Designing a minibinder against DNA phosphorothioation-associated protein 4

How does a small protein cover a greasy surface while accommodating the charges around it? That was the problem posed by this site on DNA phosphorothioation-associated protein 4 from Streptomycetaceae, where helices displayed phenylalanine, leucine and isoleucine close to glutamate, aspartate and arginine.

The target sequence, possibly a single domain of the protein, was: MTTEIAPPGELRVRRPKDKELLIQQLLVENDGIFSSMAEVLLFAAALGWSRGNDGKVPLDKYGEPIRFDVFKKMPTADAFIEALAVMVSPGDTEILSDSRALDRIRIFEEYANGGLAILQGELNTSRSPVAEILIDLVRDACVADRDRTSKVPSDIRKMIRPRPDWS

The starting design, a helical minibinder of 84 residues, was: MDEILERAKKAEDAAQIAKPFQAYPLFEFLEKIFIKASDSDSEFVKKLSEGAEDLYKEWEELFQELPEFRELFKELLEAEKKKK

Structure prediction before any mutation:
Amino acid sequence: MTTEIAPPGELRVRRPKDKELLIQQLLVENDGIFSSMAEVLLFAAALGWSRGNDGKVPLDKYGEPIRFDVFKKMPTADAFIEALAVMVSPGDTEILSDSRALDRIRIFEEYANGGLAILQGELNTSRSPVAEILIDLVRDACVADRDRTSKVPSDIRKMIRPRPDWS
Amino acid sequence: MDEILERAKKAEDAAQIAKPFQAYPLFEFLEKIFIKASDSDSEFVKKLSEGAEDLYKEWEELFQELPEFRELFKELLEAEKKKK
């Protein structure tokens, strides 16, 4: 018996082709941190979203896609993908409808690709262990959300001392 | 026109509900990241082992904004204490 294609209606998440080596390097079986490629993509999309439009990179080519069911088993993936789509699609009142599920996944893919580009850049330029790089990126993402100087490079932002609150 | 305005209100409400989820995947994996850092002989592992509470002070501002992160960090500190 041969089955060439997954059942009709099954959604899939694409992985950017040019980031396959990076994704593999981040897996626990390659001395990385993440248990699966889906975990890498979810983390990367959150990182990309934290950078706003700069964290969004369209896919060119893609490797073997991942079944969406894999993401749905993760604690936060469904809510995150929907939240991302709402936040980056202002005025689209139908973005959460069932018929738009593929559109939400395409948005997620672009932010995951953007986050992977950020990760690749940091890994190419830093000699720090991967875990330290990831911790710093999480810290930057959380601080940037509250800081309205998002276009200032992170190195320069670390040099800017906060002014005392005049409360 | 009223229907369009009602849809815009719902989208705005969804956006306010959605914003806290921006950081959840970063926190979901933060425990794994800290565990990996603690397994290495890096300078970060020394800092974490010697002064996790000092690291907590550096992140205090973020804890006020992200209570889920604060709870996760507390759990990591408790696990670190039990190893000693």

All structures and binding outcomes here were predicted by computer, and none was measured. Each candidate was made from the best design so far, the incumbent, and compared with it. Mutations were always in the binder, which initially met the target mainly through its second helix.

1. The first candidate had arginine in place of Phe29, and it came out behind in the prediction. From helix 2, the phenylalanine had rested against the target's Phe34, Glu39, Leu42 and Phe43. With arginine, the binder could not be placed reliably. A charged group probably suited this largely nonpolar patch poorly, even with a glutamate nearby.

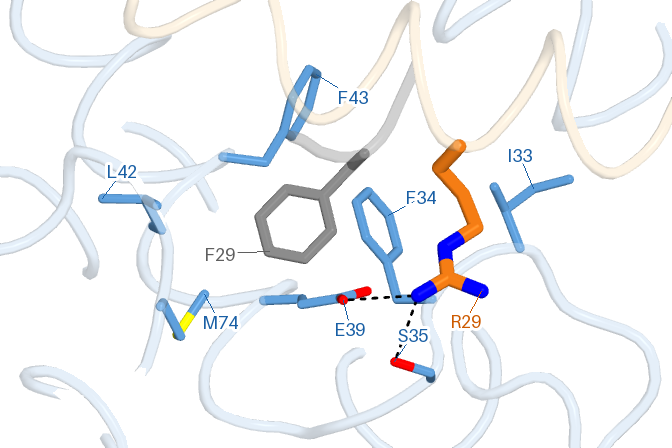
Arginine (orange) in place of Phe29 (gray), with target residues in blue, including Phe34, Glu39, Leu42 and Phe43. The close-ups each come from a single predicted structure, whose polar contacts are dashed; some don't hold up in repeat predictions, and the text doesn't count them.

2. Tyrosine in place of Glu28 gave a predicted gain. The glutamate, in helix 2, had hydrogen-bonded to the target's Thr76, whereas the ring lay against Met74 and Pro75 of the same loop. The binder shifted, bringing its Tyr24 to that proline and its Trp59 to the target's Ile160. Methionine and proline make good partners for aromatic rings, which may have outweighed the lost bond. This candidate became the incumbent.

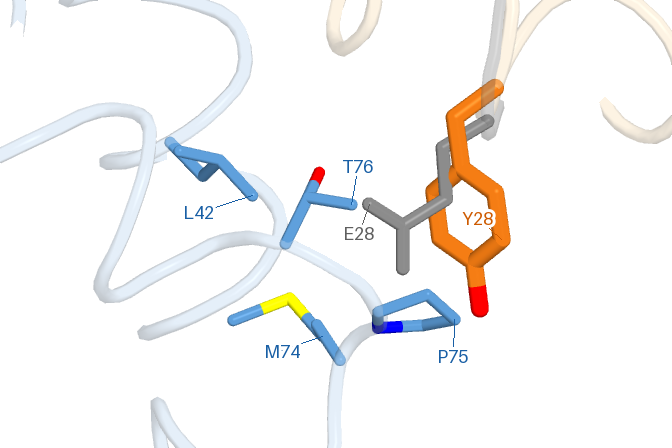
Tyrosine in place of Glu28, beside the target's Leu42, Met74, Pro75 and Thr76.

3. Isoleucine in place of Ala8, alanine in place of Pro20, phenylalanine in place of Leu26 and tyrosine in place of Lys74 were together computed to be unfavorable. In helix 2, Phe26 kept leucine's target partners, Phe43, Ala46, Leu47 and Val138, and added Ala141. In helix 3, Tyr74 hydrogen-bonded to the backbone of the target's Ala79, while positions 8 and 20 made no lasting contact. However, the binder moved, and its Arg70 lost a salt bridge to the target's Glu82. The bulkier rings may have gained contacts at the expense of the overall fit.

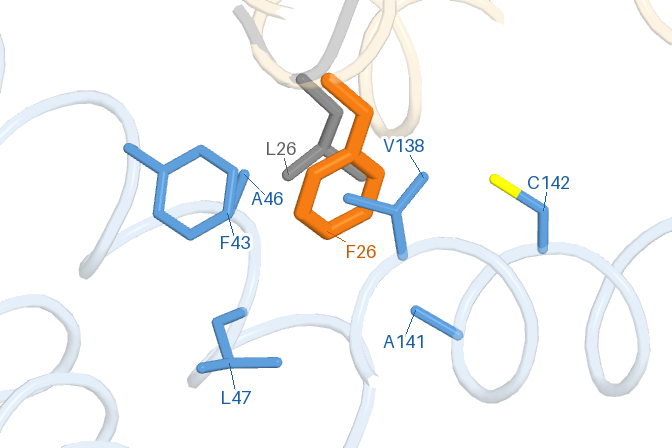
Phenylalanine in place of Leu26, among the target's Phe43, Ala46, Leu47, Val138 and Ala141.

4. With glutamate in place of Lys9, tyrosine in place of Phe29, asparagine in place of Leu48 and glutamate in place of Trp59, the next candidate was far superior by the score. Tyr29 stayed against the target's Phe34, Glu39 and Phe43, its hydroxyl perhaps suiting the polar edge of that patch. In helix 3, position 48 left the target's Ile135 to graze Arg139 and Trp166, and position 59 exchanged the target's Ile160 and Arg161 for Arg163 and Pro164, a plausible setting for an acid. Glu9 had no steady partner. The binder also shifted, its Pro20 gaining a backbone hydrogen bond to the target's Arg163. No single mutation could be credited, and all four passed into the new incumbent.

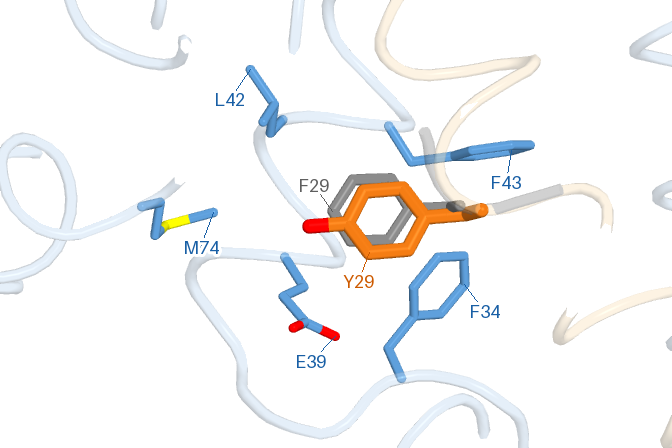
Tyrosine in place of Phe29, with the target's Phe34, Glu39, Leu42 and Phe43.

5. Asparagine in place of Phe21, glutamine in place of Leu26, tyrosine in place of Arg70 and phenylalanine in place of Leu77 brought a large predicted loss. Phe21 had nestled among target residues including Trp49, Phe80 and Ala83, and Leu26 had filled its nonpolar hollow. Arg70 had paired with the target's Asp78 and Glu82, and Leu77 had touched the target's Leu96. No trustworthy arrangement emerged, possibly because polar amides had replaced two hydrophobic anchors.

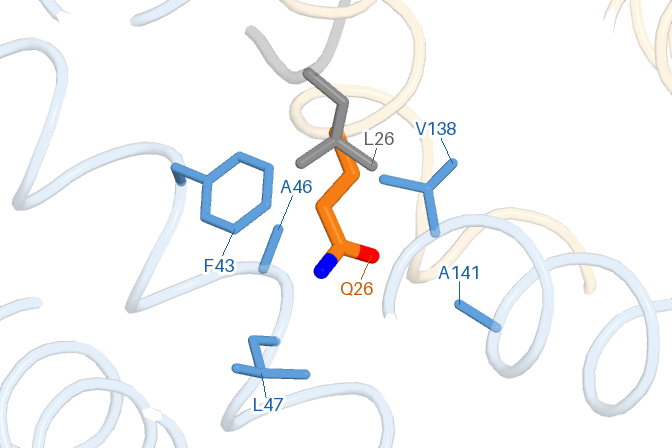
Glutamine in place of Leu26, with the target's Phe43, Ala46, Leu47 and Val138.

6. Alanine in place of Lys19 was inferior by the score. Either side chain, in helix 2, only brushed the target around Trp49 and Asp145. Elsewhere, the binder's Ile17 reached the target's Ile156, but its Gln16 left the target's Val152 and the backbone bond from its Pro20 disappeared. The cost may therefore have been indirect.

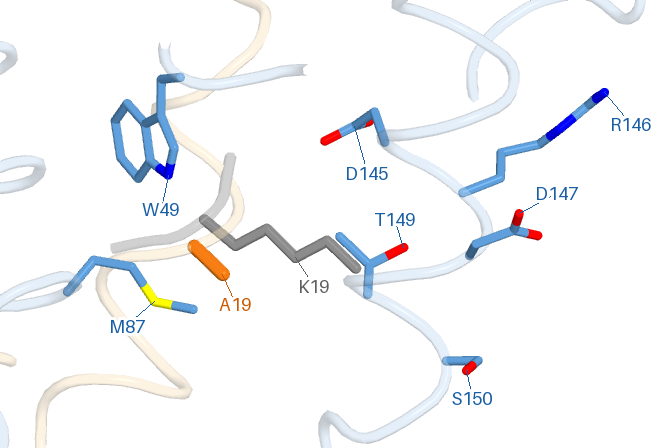
Alanine in place of Lys19, near the target's Trp49, Met87, Asp145 and Thr149.

7. A candidate with aspartate in place of Glu12 and glycine in place of Tyr29 came out far behind in the prediction. Position 12, in a loop, had no stable contact either way. Glycine scarcely reached the target's Phe34 and Phe43, which the ring had covered, and the binder slid. Losing that cover, along with glycine's tendency to loosen helices, seemed the likeliest cause.

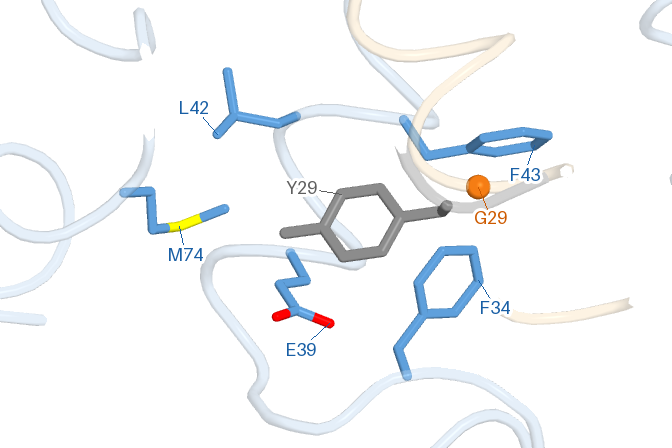
Glycine in place of Tyr29, facing the target's Phe34, Glu39 and Phe43.

8. Phenylalanine in place of Arg7, with serine in place of Ala14, was computed to be strongly unfavorable. In helix 1, a salt bridge to the target's Asp155 gave way to nonpolar contact with its Val152, Pro153 and Ile156. Position 14 still only skimmed the target's Val86. The binder's Gln22 traded hydrogen bonds with the target's Trp49 and Asp145 for one to the Trp49 backbone. The new greasy contacts apparently did not repay the polar ones lost.

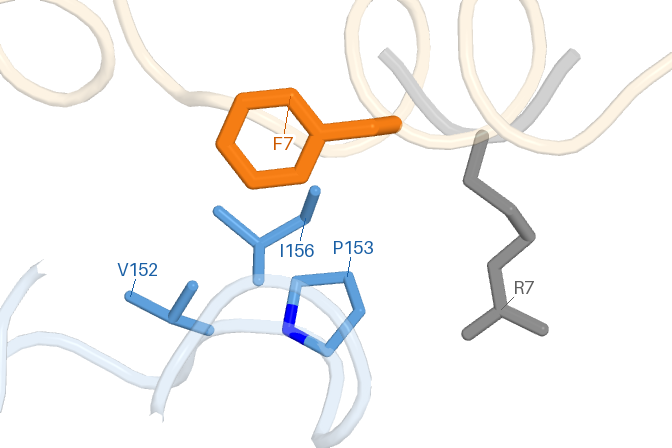
Phenylalanine in place of Arg7, near the target's Val152, Pro153 and Ile156, with the old binder overlaid on the new pose.

9. Threonine in place of Glu12 and serine in place of Gln16 produced a predicted loss. Thr12 lightly touched the target's Lys151 and Pro153, while the short serine in helix 2 hardly reached the target's Val152, where glutamine had rested. Although some contacts formed elsewhere, the binder's Phe21 parted from the target's Thr76 and Phe80, which may have mattered more.

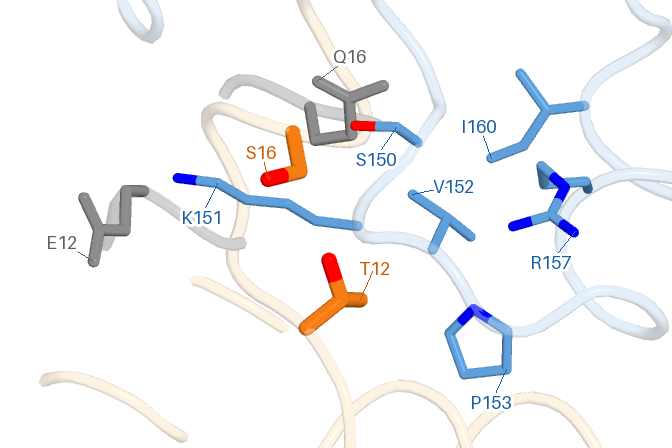
Serine in place of Gln16 and threonine in place of Glu12, with the target's Lys151, Val152 and Pro153.

10. Isoleucine in place of Pro20, asparagine in place of Phe21, lysine in place of Glu61 and asparagine in place of Arg70 made a candidate far inferior by the score. Pro20 had met the target's Ile160, and Glu61 had formed a salt bridge with the target's Arg161, where lysine would face a like charge. Gone too were the ring of Phe21 and the charge of Arg70. The complex could not be modelled with confidence, so the blame could not be divided.

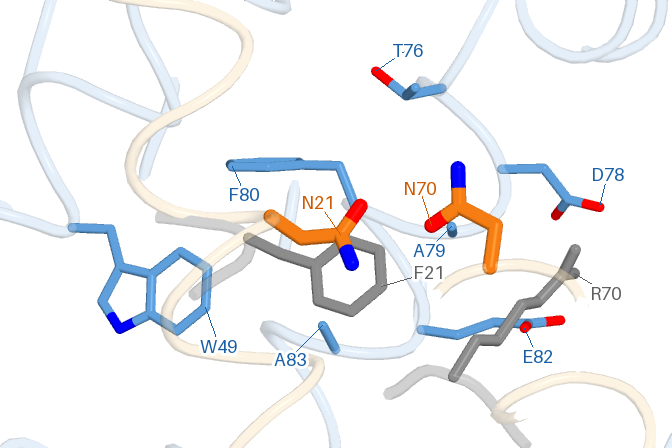
Asparagine in place of both Phe21 and Arg70, with the target's Trp49, Asp78, Phe80 and Glu82.

11. Arginine in place of Glu68 and lysine in place of Leu76 came out ahead in the prediction. Neither helix 3 position held a steady target contact before or after. The binder's Leu77 gained the target's Thr93, while other contacts lapsed, including the backbone bond from its Pro20. The contacts did not explain this result. Both mutations were carried forward in the new incumbent.

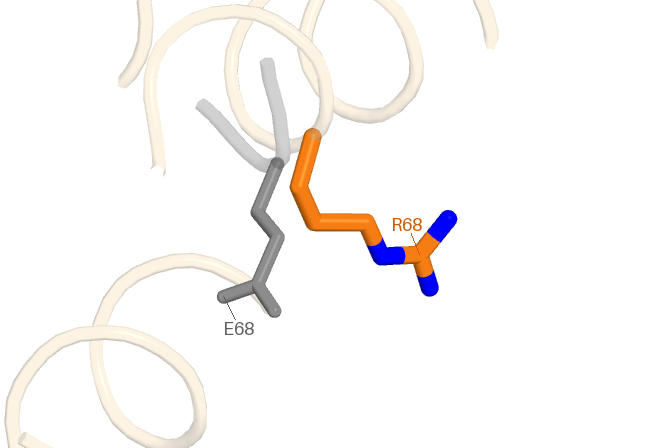
Arginine in place of Glu68, with no target residue close enough to be drawn.

12. For glutamate in place of Ala15 and lysine in place of Gly51, the predicted loss was large. Position 15 remained against the target's Met87, while position 51, in helix 3, lost a faint contact with the target's Trp166. The binder resettled, and its Phe21 left the target's Trp49 and Phe80. Longer, charged side chains at these small positions may have disturbed its seating.

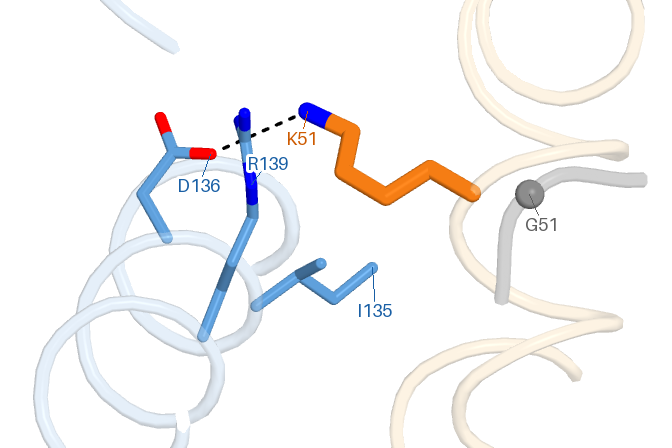
Lysine in place of Gly51, with the target's Ile135, Asp136 and Arg139 and the old binder overlaid on the new pose.

13. Valine in place of Leu26, tyrosine in place of Asp54, lysine in place of Glu59 and glutamate in place of Lys81 were computed to be highly unfavorable. Asp54 and Glu59 had made little or no contact, but Leu26 had reached into its hollow and Lys81 had paired with the target's Glu94. No dependable binding geometry was found. A shortened anchor and a reversed charge were both plausible causes.

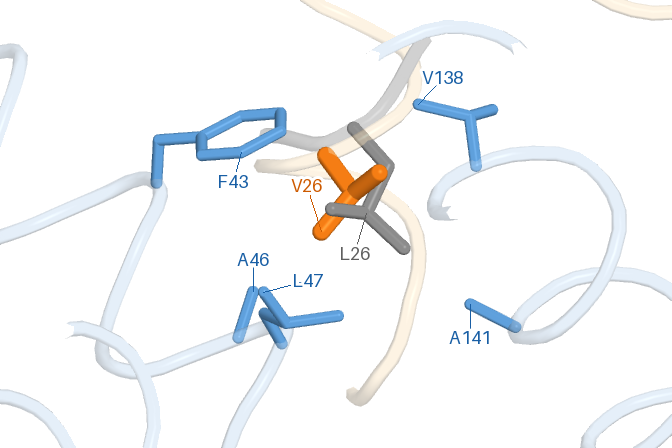
Valine in place of Leu26, with the target's Phe43, Ala46, Leu47 and Val138.

14. Methionine in place of Ile4, isoleucine in place of Arg70, leucine in place of Phe73 and glutamine in place of Glu80 left the candidate far behind in the prediction. Ile70 still touched the target's Ala79 but could not pair with its Asp78 and Glu82. Leu73 kept the target's Ala83 and Val86 but lost its Glu82 and Leu96. Positions 4 and 80 had little or no contact. The binder shifted, perhaps because helix 3 had lost both charge pairing and bulk.

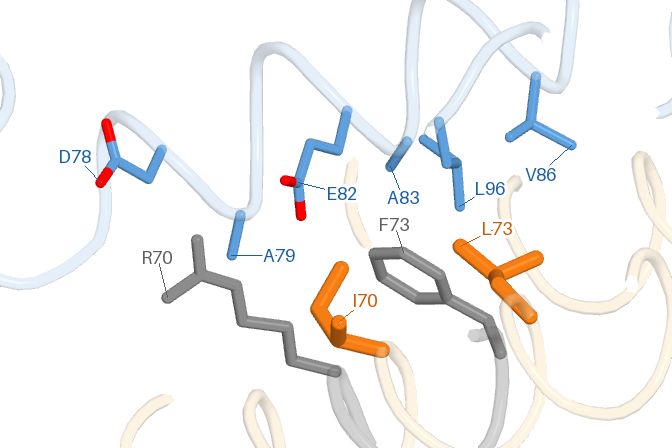
Leucine in place of Phe73 and isoleucine in place of Arg70, with the target's Asp78, Glu82, Val86 and Leu96.

15. Arginine in place of Lys32 and arginine in place of Phe44 proved greatly inferior by the score. Arg32 kept the salt bridge to the target's Glu39 but lost the hydrogen bond to its Ser35. Arg44, in helix 3, paired with the target's Glu132 and Asp136 but no longer covered its Ile135, and the binder's Asn48 lost a hydrogen bond to the target's Arg139. The added salt bridges apparently could not make up for these losses.

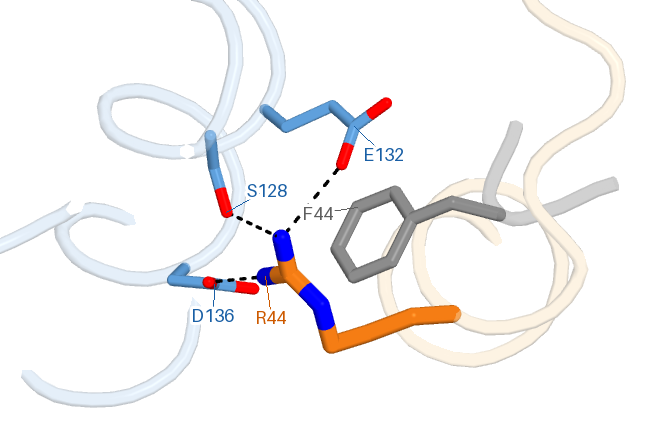
Arginine in place of Phe44, with the target's Ser128, Glu132 and Asp136 and the old binder overlaid on the new pose.

The best design overall was candidate 11, which also carried the mutations of candidates 2 and 4. It came out far ahead of the start in the prediction, with a confidently modelled interface.

Its sequence was: MDEILERAEKAEDAAQIAKPFQAYPLFYYLEKIFIKASDSDSEFVKKNSEGAEDLYKEEEELFQELPRFRELFKEKLEAEKKKK

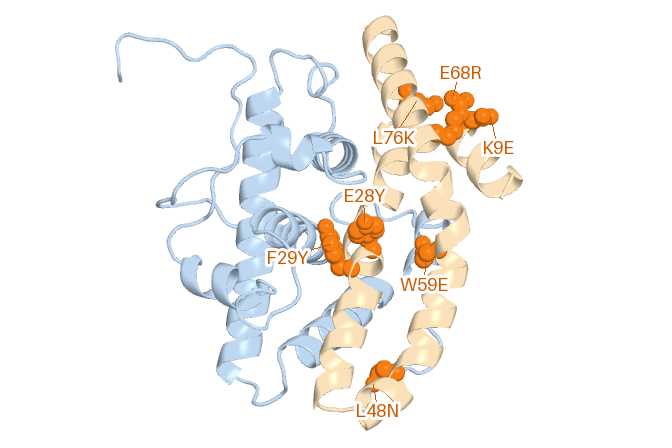
The whole final complex, with the target pale blue, the binder pale orange and side chains that differ from the start as orange spheres.

What, then, did this target want? The predictions favored a hydrophobic face on binder helix 2: Phe21 against the target's Trp49 and Phe80, Pro25 and Leu26 around its Ala46, and Ile33 against its Phe43 and Ile135. They favored aromatic rings at binder positions 28 and 29, with tyrosine at 28 the only gain traced to a single mutation. On helix 3, the preferred design kept Phe44 and Phe73 over nonpolar surface. Around this core, the binder's Lys32, Arg70 and Lys81 offered positive charges to the target's acids.

The predictions disfavored arginine at position 29 and alanine at 19. Less certainly, since these mutations came in groups, they argued against glycine at 29, resizing Leu26, shrinking Phe73, making hydrophobic anchors polar, and giving up the salt bridges at the rim.